Nanobody design against a Lachnospiraceae DUF3006 protein

The surface this nanobody covers on its target, a DUF3006 domain-containing protein from Lachnospiraceae, has two parts. One is a helical stretch near the C-terminus that mixes hydrophobic and charged side chains, contacted by all three CDRs. The other is an acidic patch of strands and loops, reached by CDR3. All structures and binding effects here are computed, and none is measured.

Target sequence: MNIAEGTMAVIDRIEDGIVTVELEDETIVHWKKEEMPEGIKEGYVLCYQKGQWVIDMAAYEKRKREIEEMLFDFFD

Starting nanobody: QVQLVESGGGLVQAGGSLRLSCAASGSIDNIITMGWYRQAPGKERELVAAILSNGRTKYADSVKGRFTISRDNAKNTVYLQMNSLKPEDTAVYYCNFLEIDLRRINPTIESYWGKGTPVTVSS

In silico complex, binder last:
């Protein structure tokens, strides 16, 4: 599969040396764990750059914070 | 299967204190909110206090200054310290955990409830 530069994905599952990701268009793809950056966890955000997946912690934290703010406003 | 277990309820005289605890049995990741609700007979369940993963807290006006919510993330446990208790605080207290699932582009929230712990405050 040809992944465009800057494509975003989220990690669905890490199991048996296989990393399952969902791309921003909701396509599910599988990658070998060896092809992934160190320190990946389920729910992390990846960005595809120069033929490699890179962890985007800023995007991960932003997704979490947006939901926290929504929930806090709901409790009002 | 995740189950929430409350403890620390009971009978106490007005002006007294109780400390409620609620722990998850089983594995639950990415808890974004822990909270306490209460329901008195004939009334709707109402929020008492909530604490978010970022540390922000919210309290019902009726309990501000008397109740304190806190959590222990290592144990997935939430606490409610209830001081200066009033008969109006009599209710069944329920803990609630919200888990966020960020493993999809469209995240989901899953809600877990305890069975409740009765608190009776006598005058």
């Amino acid at each position: 599969m040809n992944i465009a530069e800057g494509t975003m994905a989220v990690i669905d599952r890490i199991e048996d040396g296989i990393v399952t990701v969902e791309l921003e268009d909701e396509t599910i793809v599988h990658w070998k764990k060896e092809e992934m950056p160190e320190g990946i966890k389920e729910g992390y955000v990846l960005c595809y750059q120069k033929g490699q997946w890179v962890i985007d912690m800023a995007a991960y934290e932003k997704r979490k914070r947006e939901i926290e703010e929504m929930l806090f406003d709901f409790f009002d | 299967q995740v189950q929430l277990v409350e403890s620390g309820g009971g009978l106490v005289q007005a002006g007294g204190s109780l400390r409620l605890s609620c722990a998850a049995s089983g594995s639950i990741d990415n808890i974004i909110t822990m909270g306490w609700y209460r329901q008195a007979p004939g009334k709707e369940r109402e929020l008492v206090a909530a604490i978010l993963s970022n540390g922000r807290t919210k309290y019902a006006d009726s309990v501000k200054g008397r109740f304190t919510i806190s959590r222990d993330n290592a144990k997935n446990t939430v606490y409610l310290q209830m001081n200066s208790l009033k008969p109006e605080d009599t209710a069944v207290y329920y803990c609630n955990f919200l888990e966020i699932d960020l493993r999809r582009i469209n995240p989901t929230i899953e809600s877990y409830w305890g069975k409740g712990t009765p608190v009776t405050v006598s005058s």

Residues are numbered sequentially along each chain, not by an antibody scheme. Every change is in the binder, and each step is compared with the working design, the best one so far.

I100V likely leaves complex formation about as favorable as before. The binder's Ile100, in CDR3, rests against Ile67 on the target helix, and valine keeps that hydrophobic contact despite being one carbon smaller. The starting sequence remains the working design.

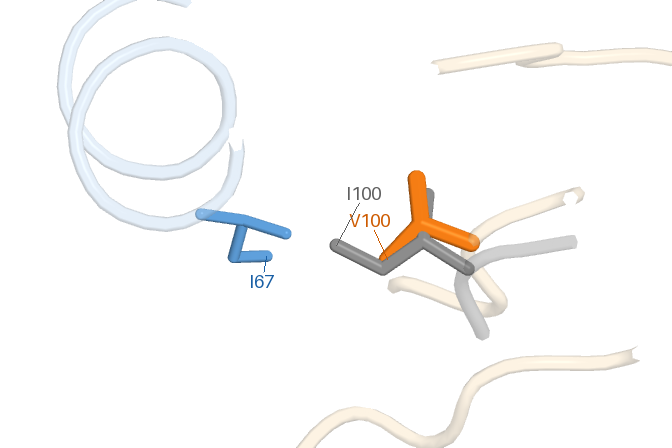
I100V beside target Ile67, with the old side chain in gray, the new one in orange and the target in blue. Each close-up shows one of several predicted models, with close polar atoms joined by dashes; the description keeps to bonds found in a majority of the models.

In the presence of R56M, L102Y and R104L, predicted binding appears greatly diminished. Before the changes, Arg56 in CDR2 pairs with target Glu69 and lies against Phe72. In CDR3, Leu102 contacts target Tyr60, Arg63 and Lys64, and Arg104 contacts Glu22. Removing two positive charges may suit this acidic target poorly, but the variant cannot be placed on it reliably, so its contacts are unknown. The set is dropped.

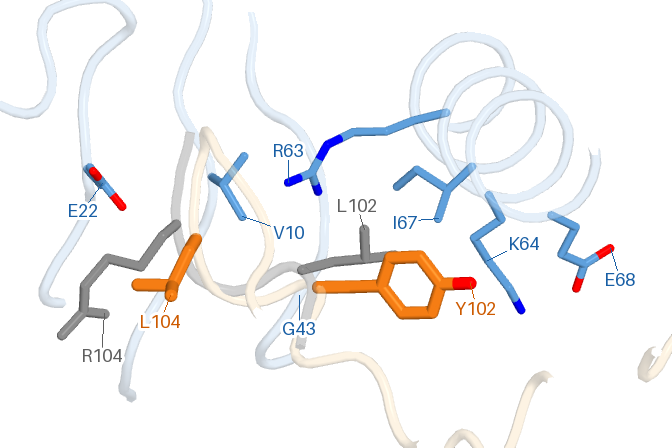
L102Y and R104L, with target Glu22, Arg63, Lys64 and Ile67.

After I109L, the binder is predicted to bind tighter. Ile109 in CDR3 sits against target Leu71, whereas leucine only grazes it, so the contacts do not explain the gain. Leucine's different branching might suit the loop's shape better. I109L enters the working design.

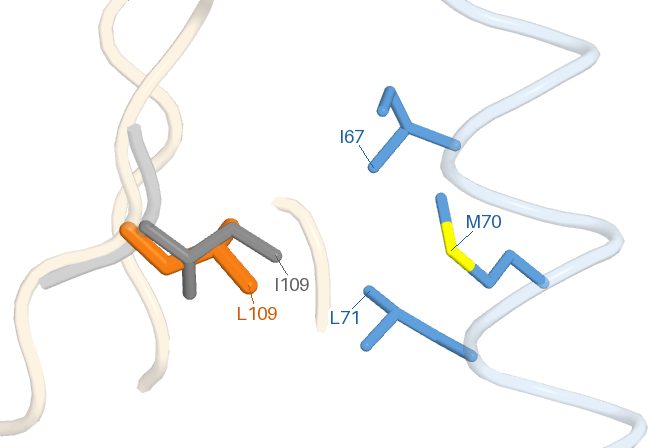
I109L near target Ile67, Met70 and Leu71.

The next step brings I105V and T108S, and predicted affinity is maintained. Ile105 in CDR3 touches target Val10, Glu22, Leu23 and Glu24. Valine keeps only Glu22 of these, along with both backbone hydrogen bonds, to target Glu22 and Arg63. Binder position 108 has no lasting contact either way. The backbone bonds at 105 may matter more than side-chain reach. Neither change is kept.

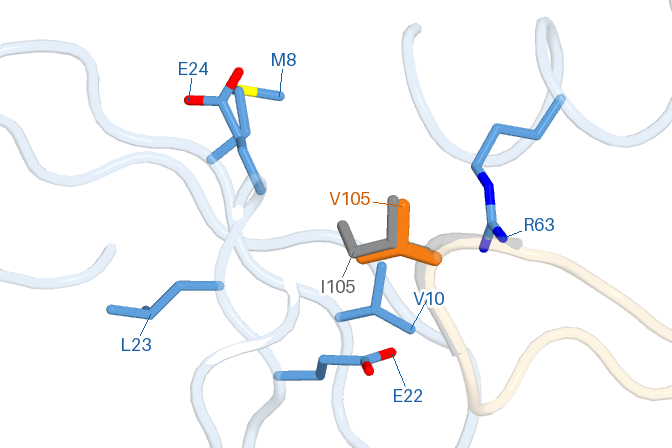
I105V among target Val10, Glu22, Leu23, Glu24 and Arg63.

Once S53N and L102F are made, the binder is expected to grip the target far more loosely. Ser53 in CDR2 hydrogen-bonds to target Glu68, which asparagine hardly reaches, and the binder's Asn54 loses its backbone bond to the same glutamate. Phe102 keeps the backbone bond to target Arg63 but trades Tyr60 for Lys64 and Ile67. Either disturbance could be costly, and both changes are discarded.

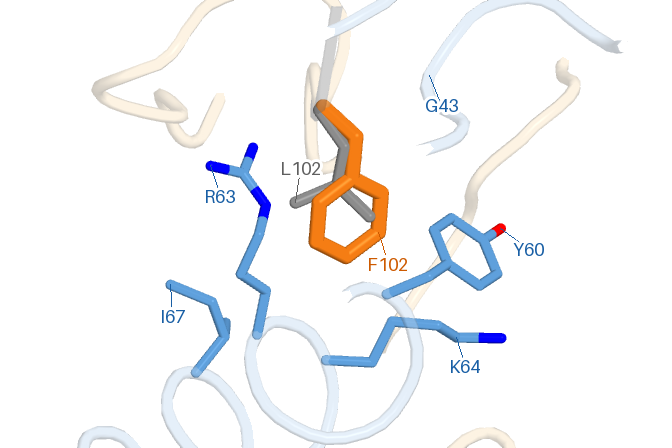
L102F with target Tyr60, Arg63, Lys64 and Ile67.

The I32T and L109F variant's affinity is estimated to be lower than that of the working design. Ile32 in CDR1 spans target Ile67, Glu68 and Leu71, but the smaller, polar threonine holds only Glu68. Phe109 reaches both of the hydrophobic residues it gives up. Elsewhere, the binder's Leu47 and Ala50 come away from target Phe75, and Asn54 loses its backbone bond to Glu68 while gaining a hydrogen bond to Glu69. The pair is not kept.

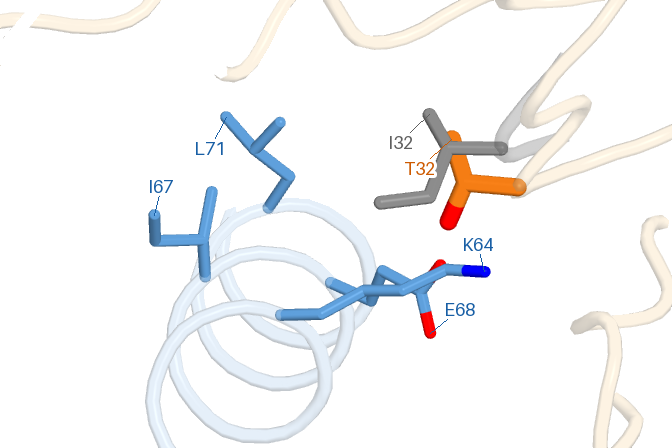
I32T facing target Ile67, Glu68 and Leu71.

L98P with R103N likely disfavors complex formation strongly. Both lie in CDR3. Proline shifts position 98 from target Leu71 to Phe75 and removes a backbone NH, which could distort the base of the loop. Asn103 hydrogen-bonds to the backbone of target Asp12 and Gly43, but being neutral it cannot replace arginine's salt bridge to Glu42. Both changes are set aside.

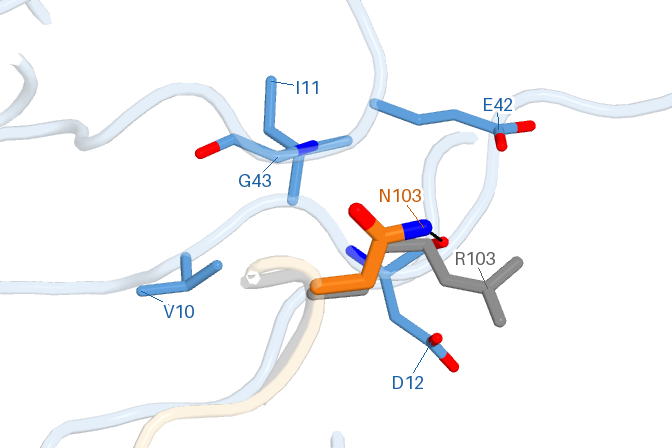
R103N near target Asp12, Glu42 and Gly43.

With I32T alone, predicted binding appears greatly diminished. Threonine again gives up target Ile67 and Leu71, and the binder's Asn54 loses its backbone bond to Glu68. This isolates position 32, which seems to need a hydrophobic side chain against the helix. The milder loss alongside L109F suggests that phenylalanine partly fills the gap. Ile32 stays.

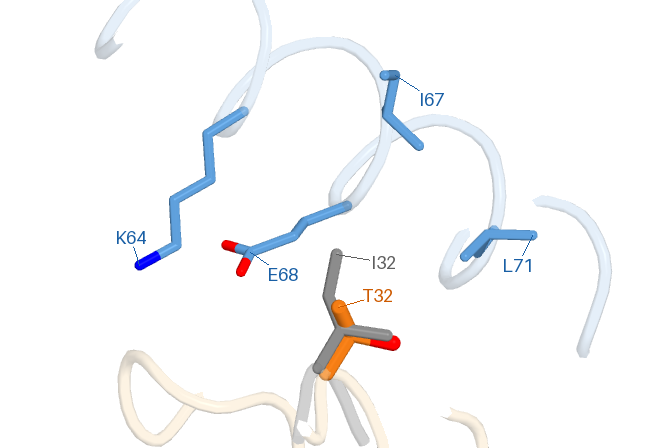
I32T with target Lys64, Ile67, Glu68 and Leu71.

After N54L, T57S and I105V, the binder is predicted to bind more loosely. Asn54 in CDR2 hydrogen-bonds to target Glu68 through both side chain and backbone, while leucine merely leans on it. Ser57, like threonine, only brushes target Phe72, and Val105 behaves as before. The lost bonds are the most plausible cause, since a hydrocarbon side chain offers a carboxylate no donor. The set is not adopted.

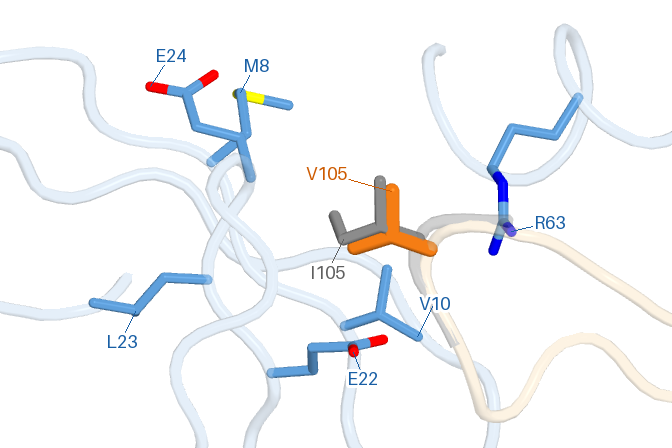
I105V alongside target Val10, Glu22 and Arg63.

T57Y and L102H come next, and predicted affinity worsens sharply. Tyr57 gains no real hold on target Phe72 for all its size. His102 touches Lys64 but loses leucine's contact with Tyr60 and its backbone bond to Arg63, and the binder's Asn54 loses its backbone bond to Glu68. A polar ring may fit poorly where leucine sits, though the two effects are not separated. Neither change is kept.

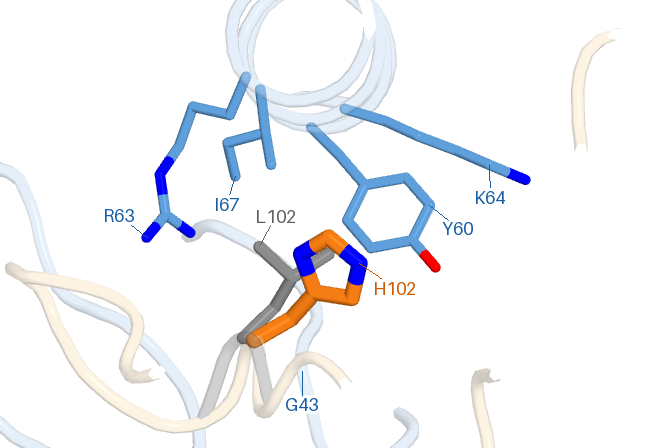
L102H near target Tyr60, Arg63 and Lys64.

Once T33S, S53F and R104K are made, the binder is expected to hold the target more loosely. Thr33 in CDR1 lies against target Leu71 and Phe75, which serine scarcely touches. Phe53 cannot make serine's hydrogen bond to target Glu68. Lys104 keeps the positive charge and the backbone bond to Arg63, while its salt bridge moves from target Glu22 to Asp12. The missing Glu68 bond is a reasonable suspect. The working design stands.

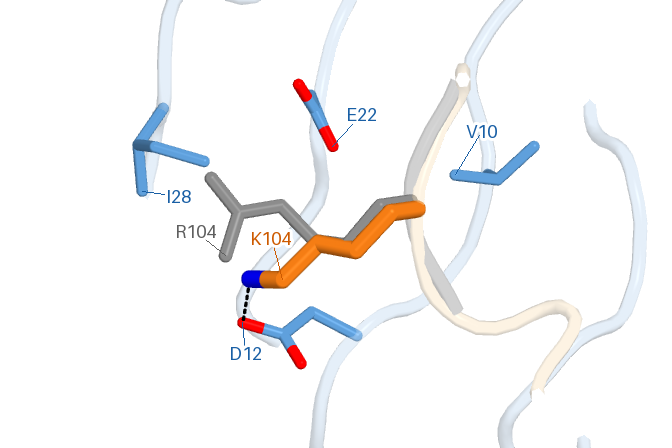
R104K with target Asp12 and Glu22.

The affinity of the K58E, L102V and N106F variant is estimated to be far below that of the working design. Lys58 in CDR2 lies along target Phe72 and Phe75 and pairs with Asp76. Glutamate keeps none of this, plausibly because like charges repel, although the binder's Arg56 takes over the salt bridge. Val102 leaves target Tyr60 for Gly43, and Phe106 in CDR3 loses asparagine's hydrogen bond to Glu26. Any of the three could contribute, and all are dropped.

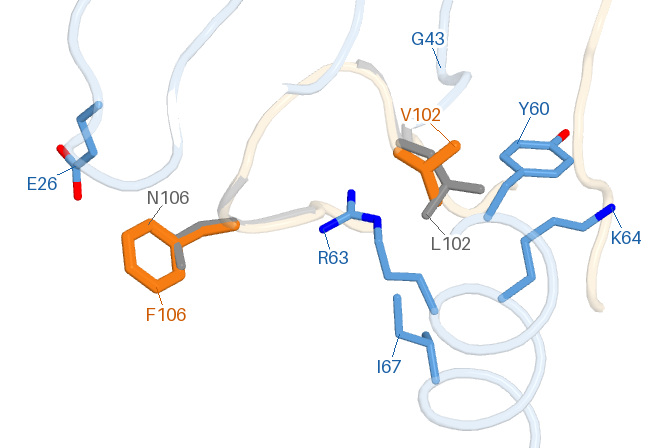
L102V and N106F, with target Glu26, Gly43, Tyr60 and Arg63.

D29S, T33S and I105V together likely favor complex formation. Position 29 in CDR1 has no lasting contact with either side chain, Ser33 eases off target Leu71 and Phe75, and Val105 keeps its backbone bonds while touching fewer residues. These contacts do not account for the gain. Removing a negative charge may help near an acidic target, but D29S is never tested alone. All three join the working design.

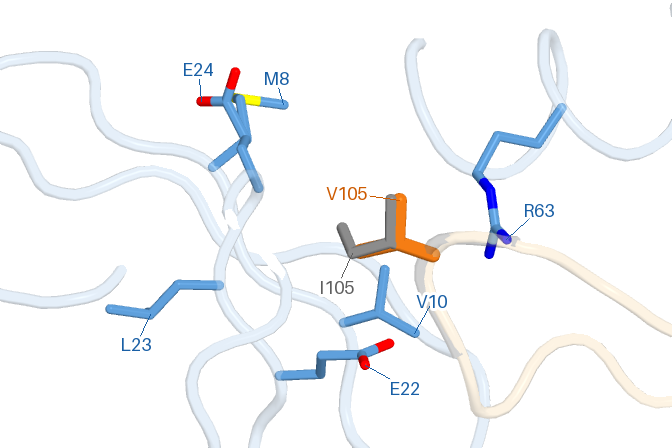
I105V next to target Glu22, Leu23, Glu24 and Arg63.

In the presence of R103F and V105M, predicted binding appears much weaker. Phe103 still lies against target Asp12 and Glu42 but forms no salt bridge, leaving a nonpolar ring beside two carboxylates. Met105 keeps its backbone bonds and spreads onto target Ala9, Val10, Leu23 and Glu24. The wider contact does not rescue the pair, perhaps because the charge at 103 matters more. Both are discarded.

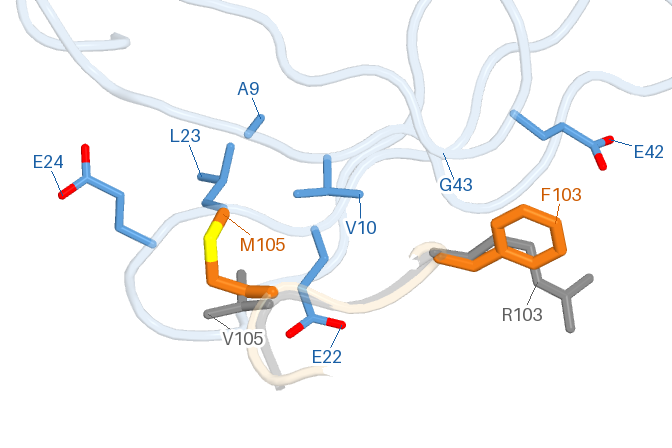
R103F and V105M, with target Val10, Glu22, Glu24 and Glu42.

After T57I and I100L, the binder is expected to bind tighter. Ile57 only skims target Phe72, as threonine does. Ile100 has little contact with target Ile67 in the working design, whereas leucine settles against both Ile67 and Lys64. The binder's Leu102 also closes on Arg63, and Lys58 regains its salt bridge to Asp76. Fuller packing along the helix is a plausible explanation, though I100L is not isolated. Both changes are carried forward.

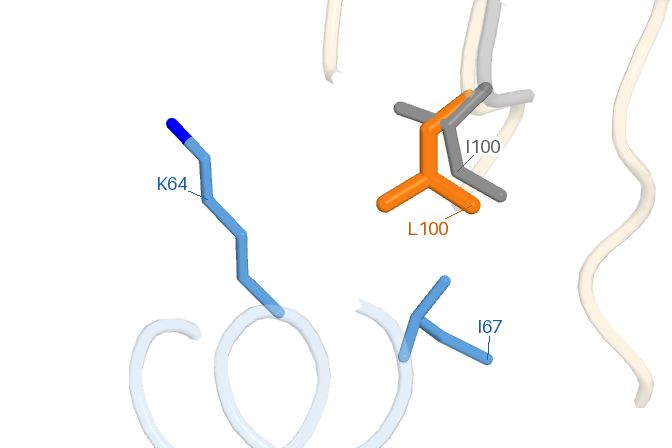
I100L against target Lys64 and Ile67.

This step makes S53N alone, and predicted affinity worsens. Asparagine only grazes target Lys64 and Glu68, losing serine's hydrogen bond. The binder's Asn54 also loses its backbone bond to Glu68, and Leu52 comes off Leu71. Asparagine can donate hydrogen bonds, so the problem seems to be fit: both larger residues tried here lose the bond that the short hydroxyl makes. Ser53 stays.

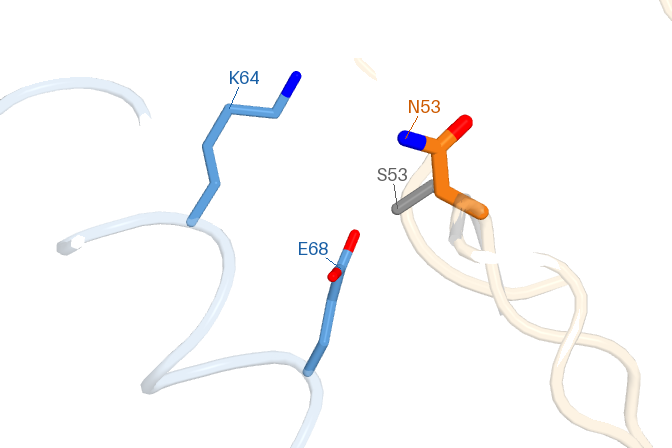
S53N near target Lys64 and Glu68.

Once R103S, V105Y and P107L are made, the binder is expected to grip far more loosely. Ser103 loses the salt bridge to target Glu42. Tyr105 covers more of the strands but forfeits the backbone bond to Glu22. Leu107 keeps proline's contact with target Ile67 and adds Arg63, while the binder's Leu102 loses its hold on Arg63. Bulk and the loss of a rigid proline may displace the CDR3 tip. The set is not kept.

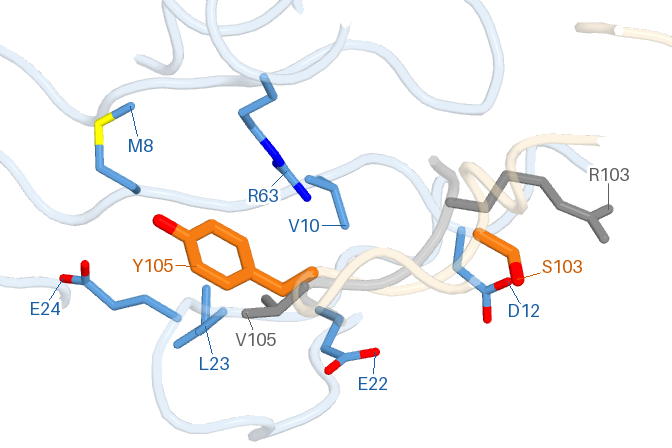
R103S and V105Y, with target Val10, Asp12, Glu22 and Arg63.

The best design overall carries D29S, T33S, T57I, I100L, I105V and I109L. It is predicted to bind far better than the starting nanobody, and its interface is modelled with confidence.

Final nanobody: QVQLVESGGGLVQAGGSLRLSCAASGSISNIISMGWYRQAPGKERELVAAILSNGRIKYADSVKGRFTISRDNAKNTVYLQMNSLKPEDTAVYYCNFLELDLRRVNPTLESYWGKGTPVTVSS

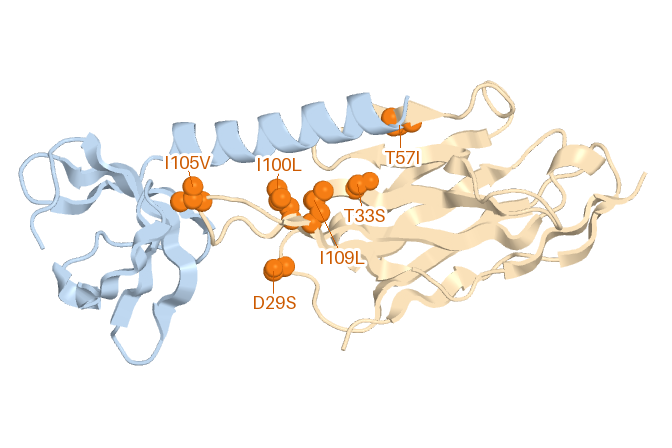
The final complex, with the target in pale blue, the binder in pale orange and side chains that differ from the start as orange spheres.

The predictions favor hydrophobic cover along the target helix. The binder's Ile32, Leu98, Leu100 and Pro107 cover target Ile67 and Leu71, while Leu47, Ala50 and Leu52 meet Phe75 and Leu102 meets Tyr60. Leucine is also favored at binder position 109, despite little contact. Target Glu68 wants well-placed hydrogen-bond donors, supplied by Ser53 and Asn54. The other acidic residues are matched by positive or polar side chains: binder Arg103 with Glu42, Arg104 with Glu22, Lys58 with Asp76 and Asn106 with Glu26. Binder positions 102, 104 and 105 anchor CDR3 through backbone bonds to target Arg63 and Glu22, and a compact valine suffices at 105.

The clearest things to avoid are polar threonine at binder position 32 and a larger side chain at 53, each supported by a single change. Replacing Leu102 or Arg103, reversing the charge at 58, and putting methionine or tyrosine at 105 also accompany large predicted losses, though only in combination with other changes.